Biochemist: The target is sucrose-6-phosphate hydrolase from Hydrogenibacillus schlegelii, with this sequence: MAVTRGDRLEIDLTFDVARSTAHRFGIDVRASSNRRERTRLLYDRRARRFRFDRSRSGIVGGVREVSLSAERLRLHLFIDRSSVELFVNDGERSFTARVYPDPGSDGVLIFAEGGAVVVESMRVWRLKNIWAGMLH

The starting nanobody, numbered sequentially along its chain, is: QVQLAETGGGLVQPGGARTLSCAASESDFPIPVMGWYRQAPGKPRELVAEITDGGSTTYGDSLKGRFTISRDNAANTVNLQMNNLAPEDTALYYCNALVRYGNILPRYWGQGTQVTVSS

In silico complex, binder last:
Amino acid sequence: MAVTRGDRLEIDLTFDVARSTAHRFGIDVRASSNRRERTRLLYDRRARRFRFDRSRSGIVGGVREVSLSAERLRLHLFIDRSSVELFVNDGERSFTARVYPDPGSDGVLIFAEGGAVVVESMRVWRLKNIWAGMLH
Amino acid sequence: QVQLAETGGGLVQPGGARTLSCAASESDFPIPVMGWYRQAPGKPRELVAEITDGGSTTYGDSLKGRFTISRDNAANTVNLQMNNLAPEDTALYYCNALVRYGNILPRYWGQGTQVTVSS
Repeated sequence: MAVTRGDRLEIDLTFDVARSTAHRFGIDVRASSNRRERTRLLYDRRARRFRFDRSRSGIVGGVREVSLSAERLRLHLFIDRSSVELFVNDGERSFTARVYPDPGSDGVLIFAEGGAVVVESMRVWRLKNIWAGMLH
Repeated sequence: QVQLAETGGGLVQPGGARTLSCAASESDFPIPVMGWYRQAPGKPRELVAEITDGGSTTYGDSLKGRFTISRDNAANTVNLQMNNLAPEDTALYYCNALVRYGNILPRYWGQGTQVTVSS
């Protein structure tokens, strides 16, 4: 499901995991129109693992994976061109990474596999005036 | 994008009845789940009732027997018949819907309609 486009966004997204039936679900950011390039944030319900997957984010990046078991999954993302910062479930997990997508890769999409995912809420803001002093 | 329009709120006497109605704008398909939640001052939002496009219903634990949910699939409307109202039923009542976009089910909310049961 295509949500919006942008390369400088704040996203606050909550999935109702308890009510969902999908095996795997999440959000792609910085996605190309053909979806071959993307930064993927994925929850695997059967494995009870969360993945921050940069393997298709322009330059071959790694996949970071953590154990996570939750009835609700809140993803709070900050995207600033080549930077992605993510807080999971009010900061219980956090990720900060660089990504190197094509400048035209600005897609934001929700996906689900092996069933349906309930999106409890989603809010998106466009970020302005993000400055180099906020980079670490 | 689905828009939800609630009607039927207002003042009611204890022991009275009221019907809330909600209309959803949508394509040609019935909305999979429609329902009502409520929030009283200082309390969390709680489920009142839900109904599927197949007619299966779920009620909040404390509300069975006094409230009846129904829907019209052709119009994508949902109604809540509330009987024997008491002051504890005073709340802002929200229509909501789970809408199908393939295998993604986003939840949509109305702005709410106030029901006030006078003491």

Structural biologist: All structures and outcomes here come from computational prediction, not from measurement.

Biochemist: The first trial is R107S, in the nanobody's CDR3. How does it fare?

Structural biologist: It ranks about the same, so the starting design remains the current lead. Arg107 forms a salt bridge with target Glu120 but sits near the like charge of target Arg19. Serine removes both interactions, while still touching Glu120 and keeping the backbone hydrogen bond to target Val119. Binder Tyr37 and Leu98 also gain contact with Arg19, so gains and losses may cancel.

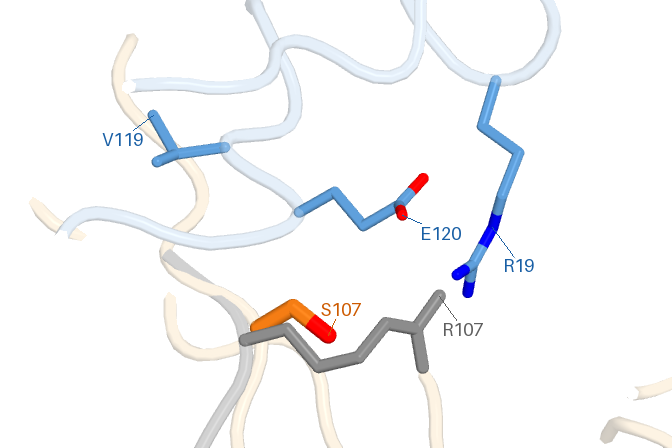
R107S is shown with target Arg19, Val119 and Glu120, the old side chain in gray, the new in orange and the target residues in blue. The close-ups each come from a single predicted structure, whose polar contacts are dashed; the text goes by what most predictions agree on, which may be fewer bonds.

Biochemist: What about E50R in CDR2, with L98V and N103H in CDR3?

Structural biologist: That ranks far worse, and the model cannot place the nanobody reliably. Arginine replaces Glu50's salt bridge to target Arg19 with a potential repulsion, and histidine may not reproduce Asn103's hydrogen bonds to the target backbone. Leu98 only grazes the target. The blame cannot be divided among these mutations.

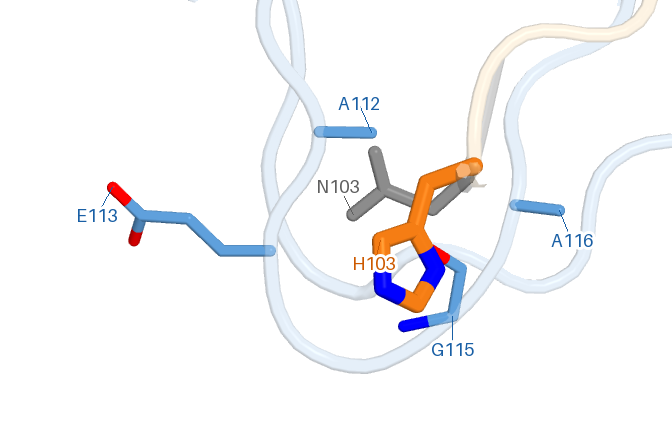
N103H is shown with target Ala112, Glu113, Gly115 and Ala116.

Biochemist: And N103I alone?

Structural biologist: It is predicted to bind much more weakly. Asn103 hydrogen-bonds to the backbone of target Ala112 and Gly115, which an isoleucine side chain cannot do. Ile103 keeps the main-chain bond to target Val117 and rests against Phe111 and Ala112, but binder Ile104 loses its contact with Phe111 and Val117. The position appears to need its polar amide.

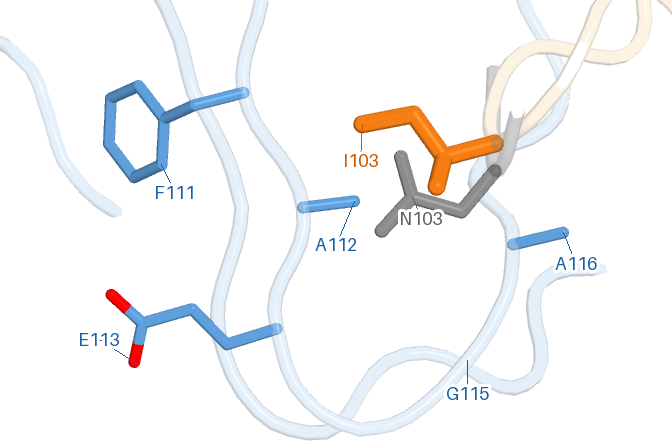
N103I is shown with target Phe111, Ala112, Glu113, Gly115 and Ala116.

Biochemist: Next door in CDR3, what does I104E do?

Structural biologist: It is predicted to be severely damaging, with no dependable binding pose. Ile104 nestles among target Met1, Ile110, Phe111, Ala112 and Val117. Burying a carboxylate in that hydrophobic patch would strip it of water without offering a compensating charge.

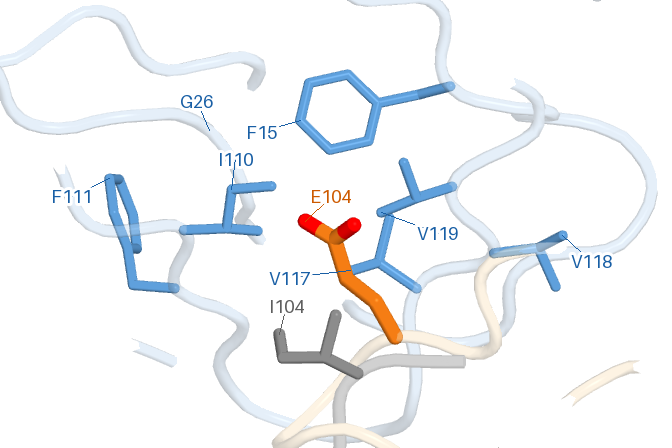
I104E, laid onto the earlier design's pose, is shown with target Phe15, Ile110, Phe111, Val117 and Val119.

Biochemist: How about I104Y?

Structural biologist: This also ranks far worse, and the placement is again uncertain. Tyrosine is largely hydrophobic, but its rigid ring and hydroxyl may not fit where isoleucine does. Shape seems to matter as well as polarity.

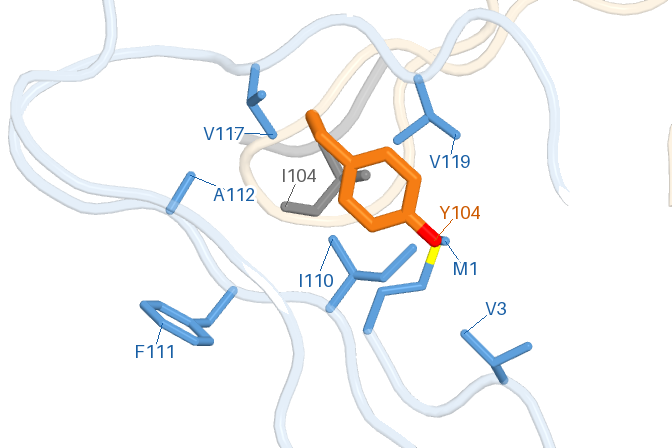
I104Y, laid onto the earlier design's pose, is shown with target Met1, Ile110, Phe111, Ala112 and Val117.

Biochemist: What happens with Y101H, also in CDR3?

Structural biologist: It is predicted to be tolerated, with no real change, and is not kept. Histidine leans on target Met1 just as tyrosine does, suggesting that a smaller ring suffices for this contact.

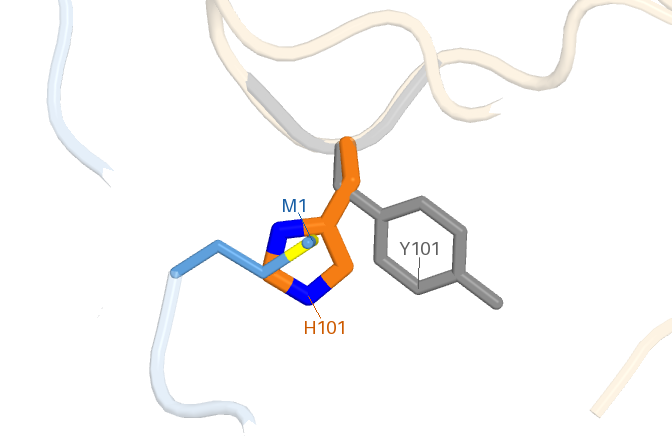
Y101H is shown with target Met1.

Biochemist: Take E50I, Y101F and L105K together.

Structural biologist: The combination ranks far worse and yields no trustworthy complex. Isoleucine cannot maintain Glu50's salt bridge to target Arg19, and lysine brings a charge to where Leu105 covers target Ala116 and Val118. Y101F merely removes a hydroxyl and looks the mildest, though none is tested separately.

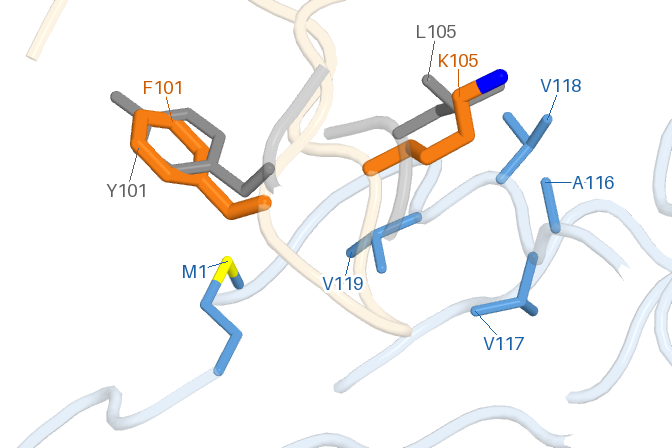
L105K and Y101F, laid onto the earlier design's pose, are shown with target Met1, Ala116, Val117, Val118 and Val119.

Biochemist: Back at binder position 104, what about I104D?

Structural biologist: Predicted binding is much weaker, and no convincing pose emerges. Aspartate is nearer to isoleucine in size, but like glutamate it would bring a negative charge into the nonpolar patch around target Ile110 and Val117.

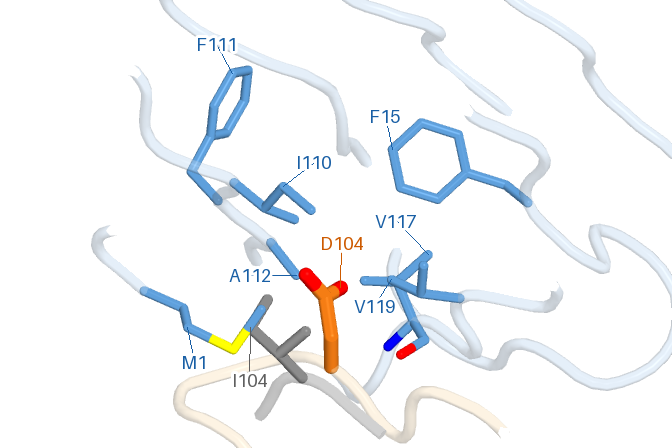
I104D, laid onto the earlier design's pose, is shown with target Met1, Ile110, Phe111, Val117 and Val119.

Biochemist: How do N103Y, L105P and R107N do as a set?

Structural biologist: They are predicted to be highly damaging, leaving the pose unresolved. In the current lead, these positions pair through their backbones with target Val117 and Val119, like a strand joining a sheet. Proline has no backbone NH to donate and could break that pairing. Asn103's amide and Arg107's salt bridge go too, so the cause is not isolated.

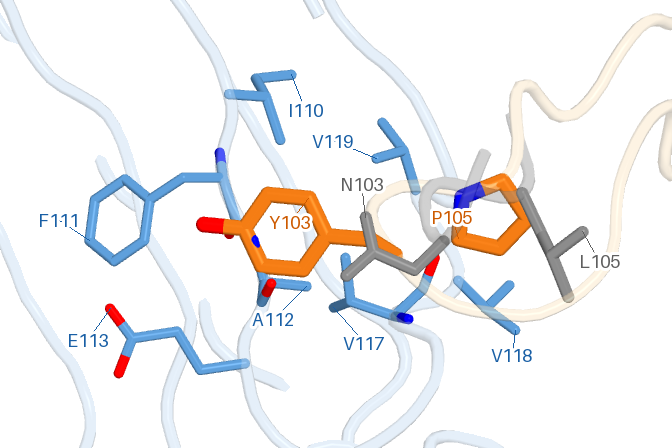
N103Y and L105P, laid onto the earlier design's pose, are shown with target Phe111, Ala112, Val117, Val118 and Val119.

Biochemist: And L98F, Y101N and L105E, all in CDR3?

Structural biologist: That trial ranks far worse. Glu105 preserves the backbone pairing but loses leucine's packing against target Ala116 and Val118. Phe98 now reaches Val118, and Asn101 still touches target Met1. Small gains by binder Asn103 and Pro106 do not compensate. A charge replacing Leu105 is a plausible culprit, but the other mutations may contribute.

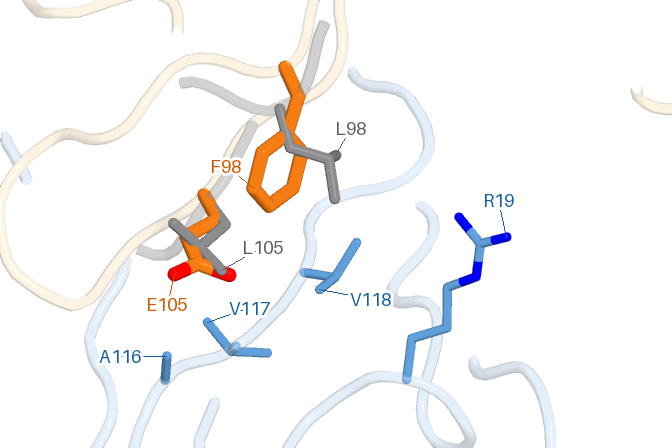
L105E and L98F are shown with target Arg19, Ala116, Val117 and Val118.

Biochemist: What does P106F do, further along that loop?

Structural biologist: It is predicted to bind more tightly and becomes the current lead. Pro106 only brushes target Val119, whereas phenylalanine lies against Met1, Ile110 and Val119. The ring probably extends the hydrophobic cover beside binder Ile104, outweighing the contact that binder Leu105 loses with target Ala116.

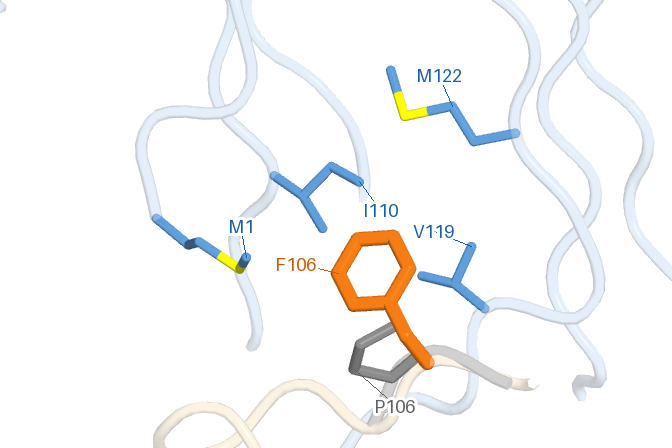
P106F is shown with target Met1, Ile110, Val119 and Met122.

Biochemist: On that background, what about P32A in CDR1?

Structural biologist: The ranking is essentially unchanged, so it is not adopted. Neither proline nor alanine makes lasting contact with the target. Binder Trp109 gains a hydrogen bond to the backbone of target Glu120, without evident benefit.

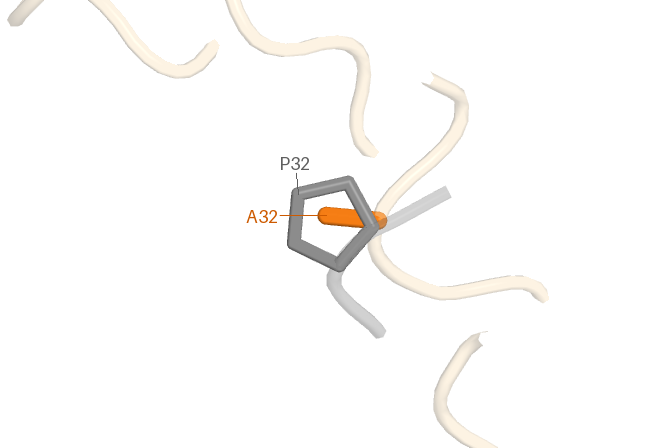
P32A is shown, with no target residue near enough to draw.

Biochemist: Next come E50D, L98I and I104L.

Structural biologist: Together they rank far worse, conservative as they look. Asp50 keeps the salt bridge to target Arg19, but Ile98 has less contact with that arginine than leucine does. Leu104 retains target Met1 and Ile110 while losing Phe111 and Val117. That fits a shape-sensitive site at 104, although this trial cannot single it out.

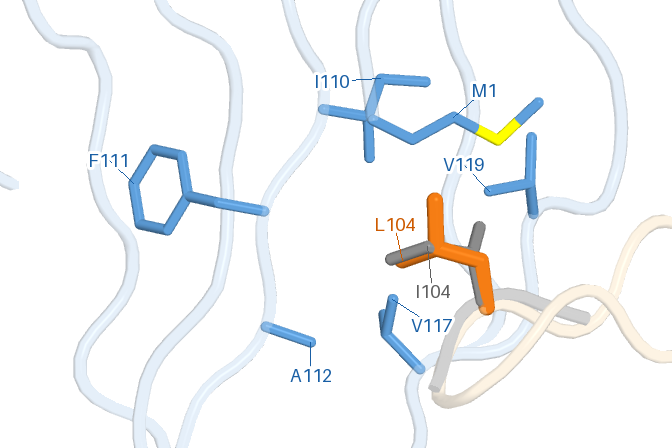
I104L is shown with target Met1, Ile110, Phe111, Ala112, Val117 and Val119.

Biochemist: What is the result of L98P, L105M and R107G?

Structural biologist: This variant is predicted to bind far more weakly. Met105 keeps leucine's contacts, but Pro98 leaves target Arg19, and Gly107 holds only its backbone bond to target Val119, giving up Glu120. The salt bridge from binder Glu50 to Arg19 also disappears. Losses on both charged target residues may be responsible.

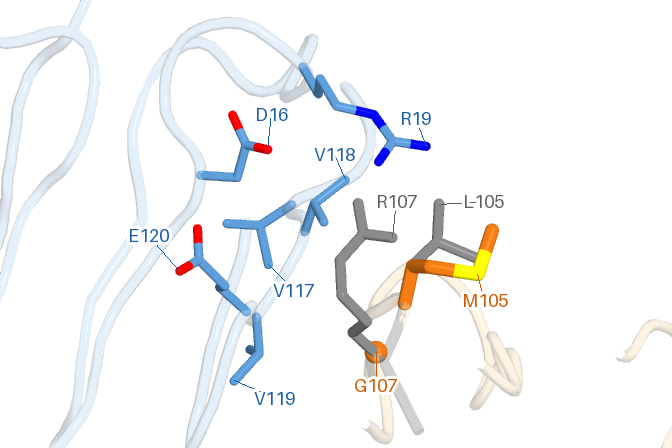
L105M and R107G are shown with target Arg19, Val117, Val118, Val119 and Glu120.

Biochemist: How about T57P and T58K in CDR2, combined with R107S?

Structural biologist: The set is predicted to be advantageous, and all three pass into the current lead. Ser107 again gives up the salt bridge to target Glu120 and removes the like charge near Arg19. Binder Tyr37 and Asn96 now hydrogen-bond to Arg19, and Leu105 regains target Ala116. Positions 57 and 58 have no stable target contact before or after. Since R107S alone is neutral in the starting design, no single mutation can take the credit.

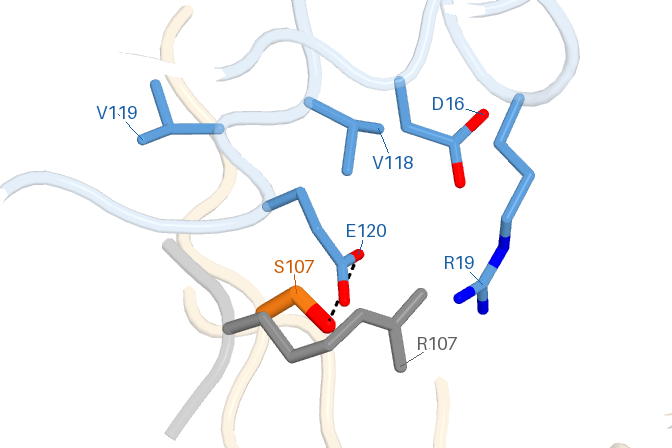
R107S is shown with target Asp16, Arg19, Val118, Val119 and Glu120.

Biochemist: From there, what does S107V do?

Structural biologist: It ranks worse, so serine stays. Valine keeps the same contacts with target Val119 and Glu120, but binder Tyr37 and Asn96 lose their hydrogen bonds to target Arg19. A branched, nonpolar side chain may disturb the arrangement around that arginine.

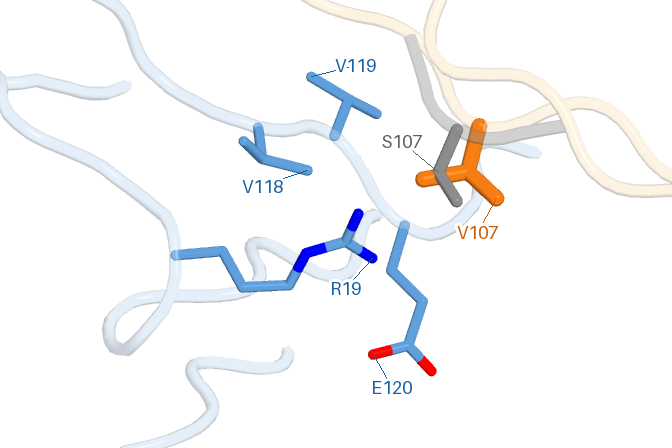
S107V is shown with target Arg19, Val118, Val119 and Glu120.

Biochemist: And P32A, now on the current lead?

Structural biologist: This time it ranks better and is kept. Position 32 still stays clear of the target, so the contacts do not explain the gain. An effect on loop shape is possible, but the earlier neutral result suggests that any benefit depends on the background.

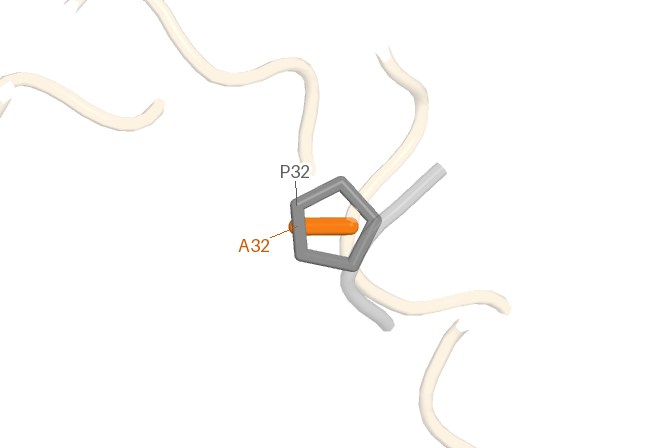
P32A is shown without target residues, as none lies close enough.

Biochemist: Which design is best overall?

Structural biologist: The one carrying P32A, T57P, T58K, P106F and R107S. It ranks far better than the start and has a confidently predicted interface. Its sequence is: QVQLAETGGGLVQPGGARTLSCAASESDFPIAVMGWYRQAPGKPRELVAEITDGGSPKYGDSLKGRFTISRDNAANTVNLQMNNLAPEDTALYYCNALVRYGNILFSYWGQGTQVTVSS

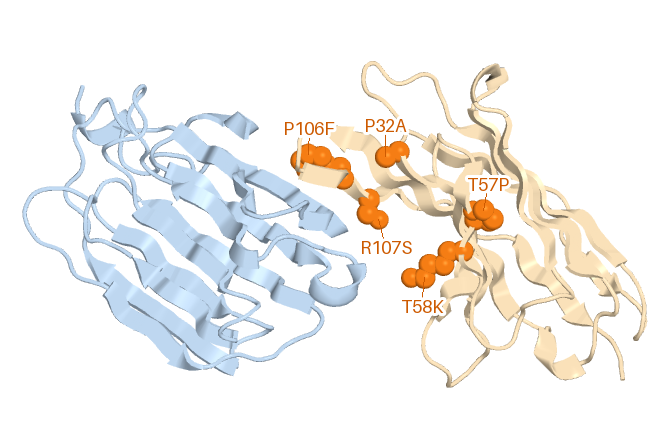
The whole final complex is shown with the target pale blue, the binder pale orange and the side chains that differ from the start as orange spheres.

Biochemist: So what does this target want from a binder?

Structural biologist: The predictions favor a CDR3 that pairs with the target strand at Val117 and Val119 through the backbones of binder residues 103, 105 and 107. Along it, they favor asparagine at 103 to bond with the backbone of target Ala112, isoleucine at 104 to fit the hydrophobic patch, and phenylalanine at 106 against target Met1 and Val119. Leucine at 105 covers target Ala116 and Val118, while 101 accepts either tyrosine or histidine.

In the best model, target Arg19 is held by the binder's acidic Glu50, hydrogen bonds from Tyr37 and Asn96, and packing from Leu98. Small, polar Ser107 suits that arrangement better than valine, and both it and binder Trp109 contact target Glu120.

The clearest things to avoid are an acid or a bulky tyrosine at 104, and trading the amide at 103 for isoleucine. Charge or proline at 105 and loss of the acid at 50 also look unfavorable, though that evidence comes only from combined mutations.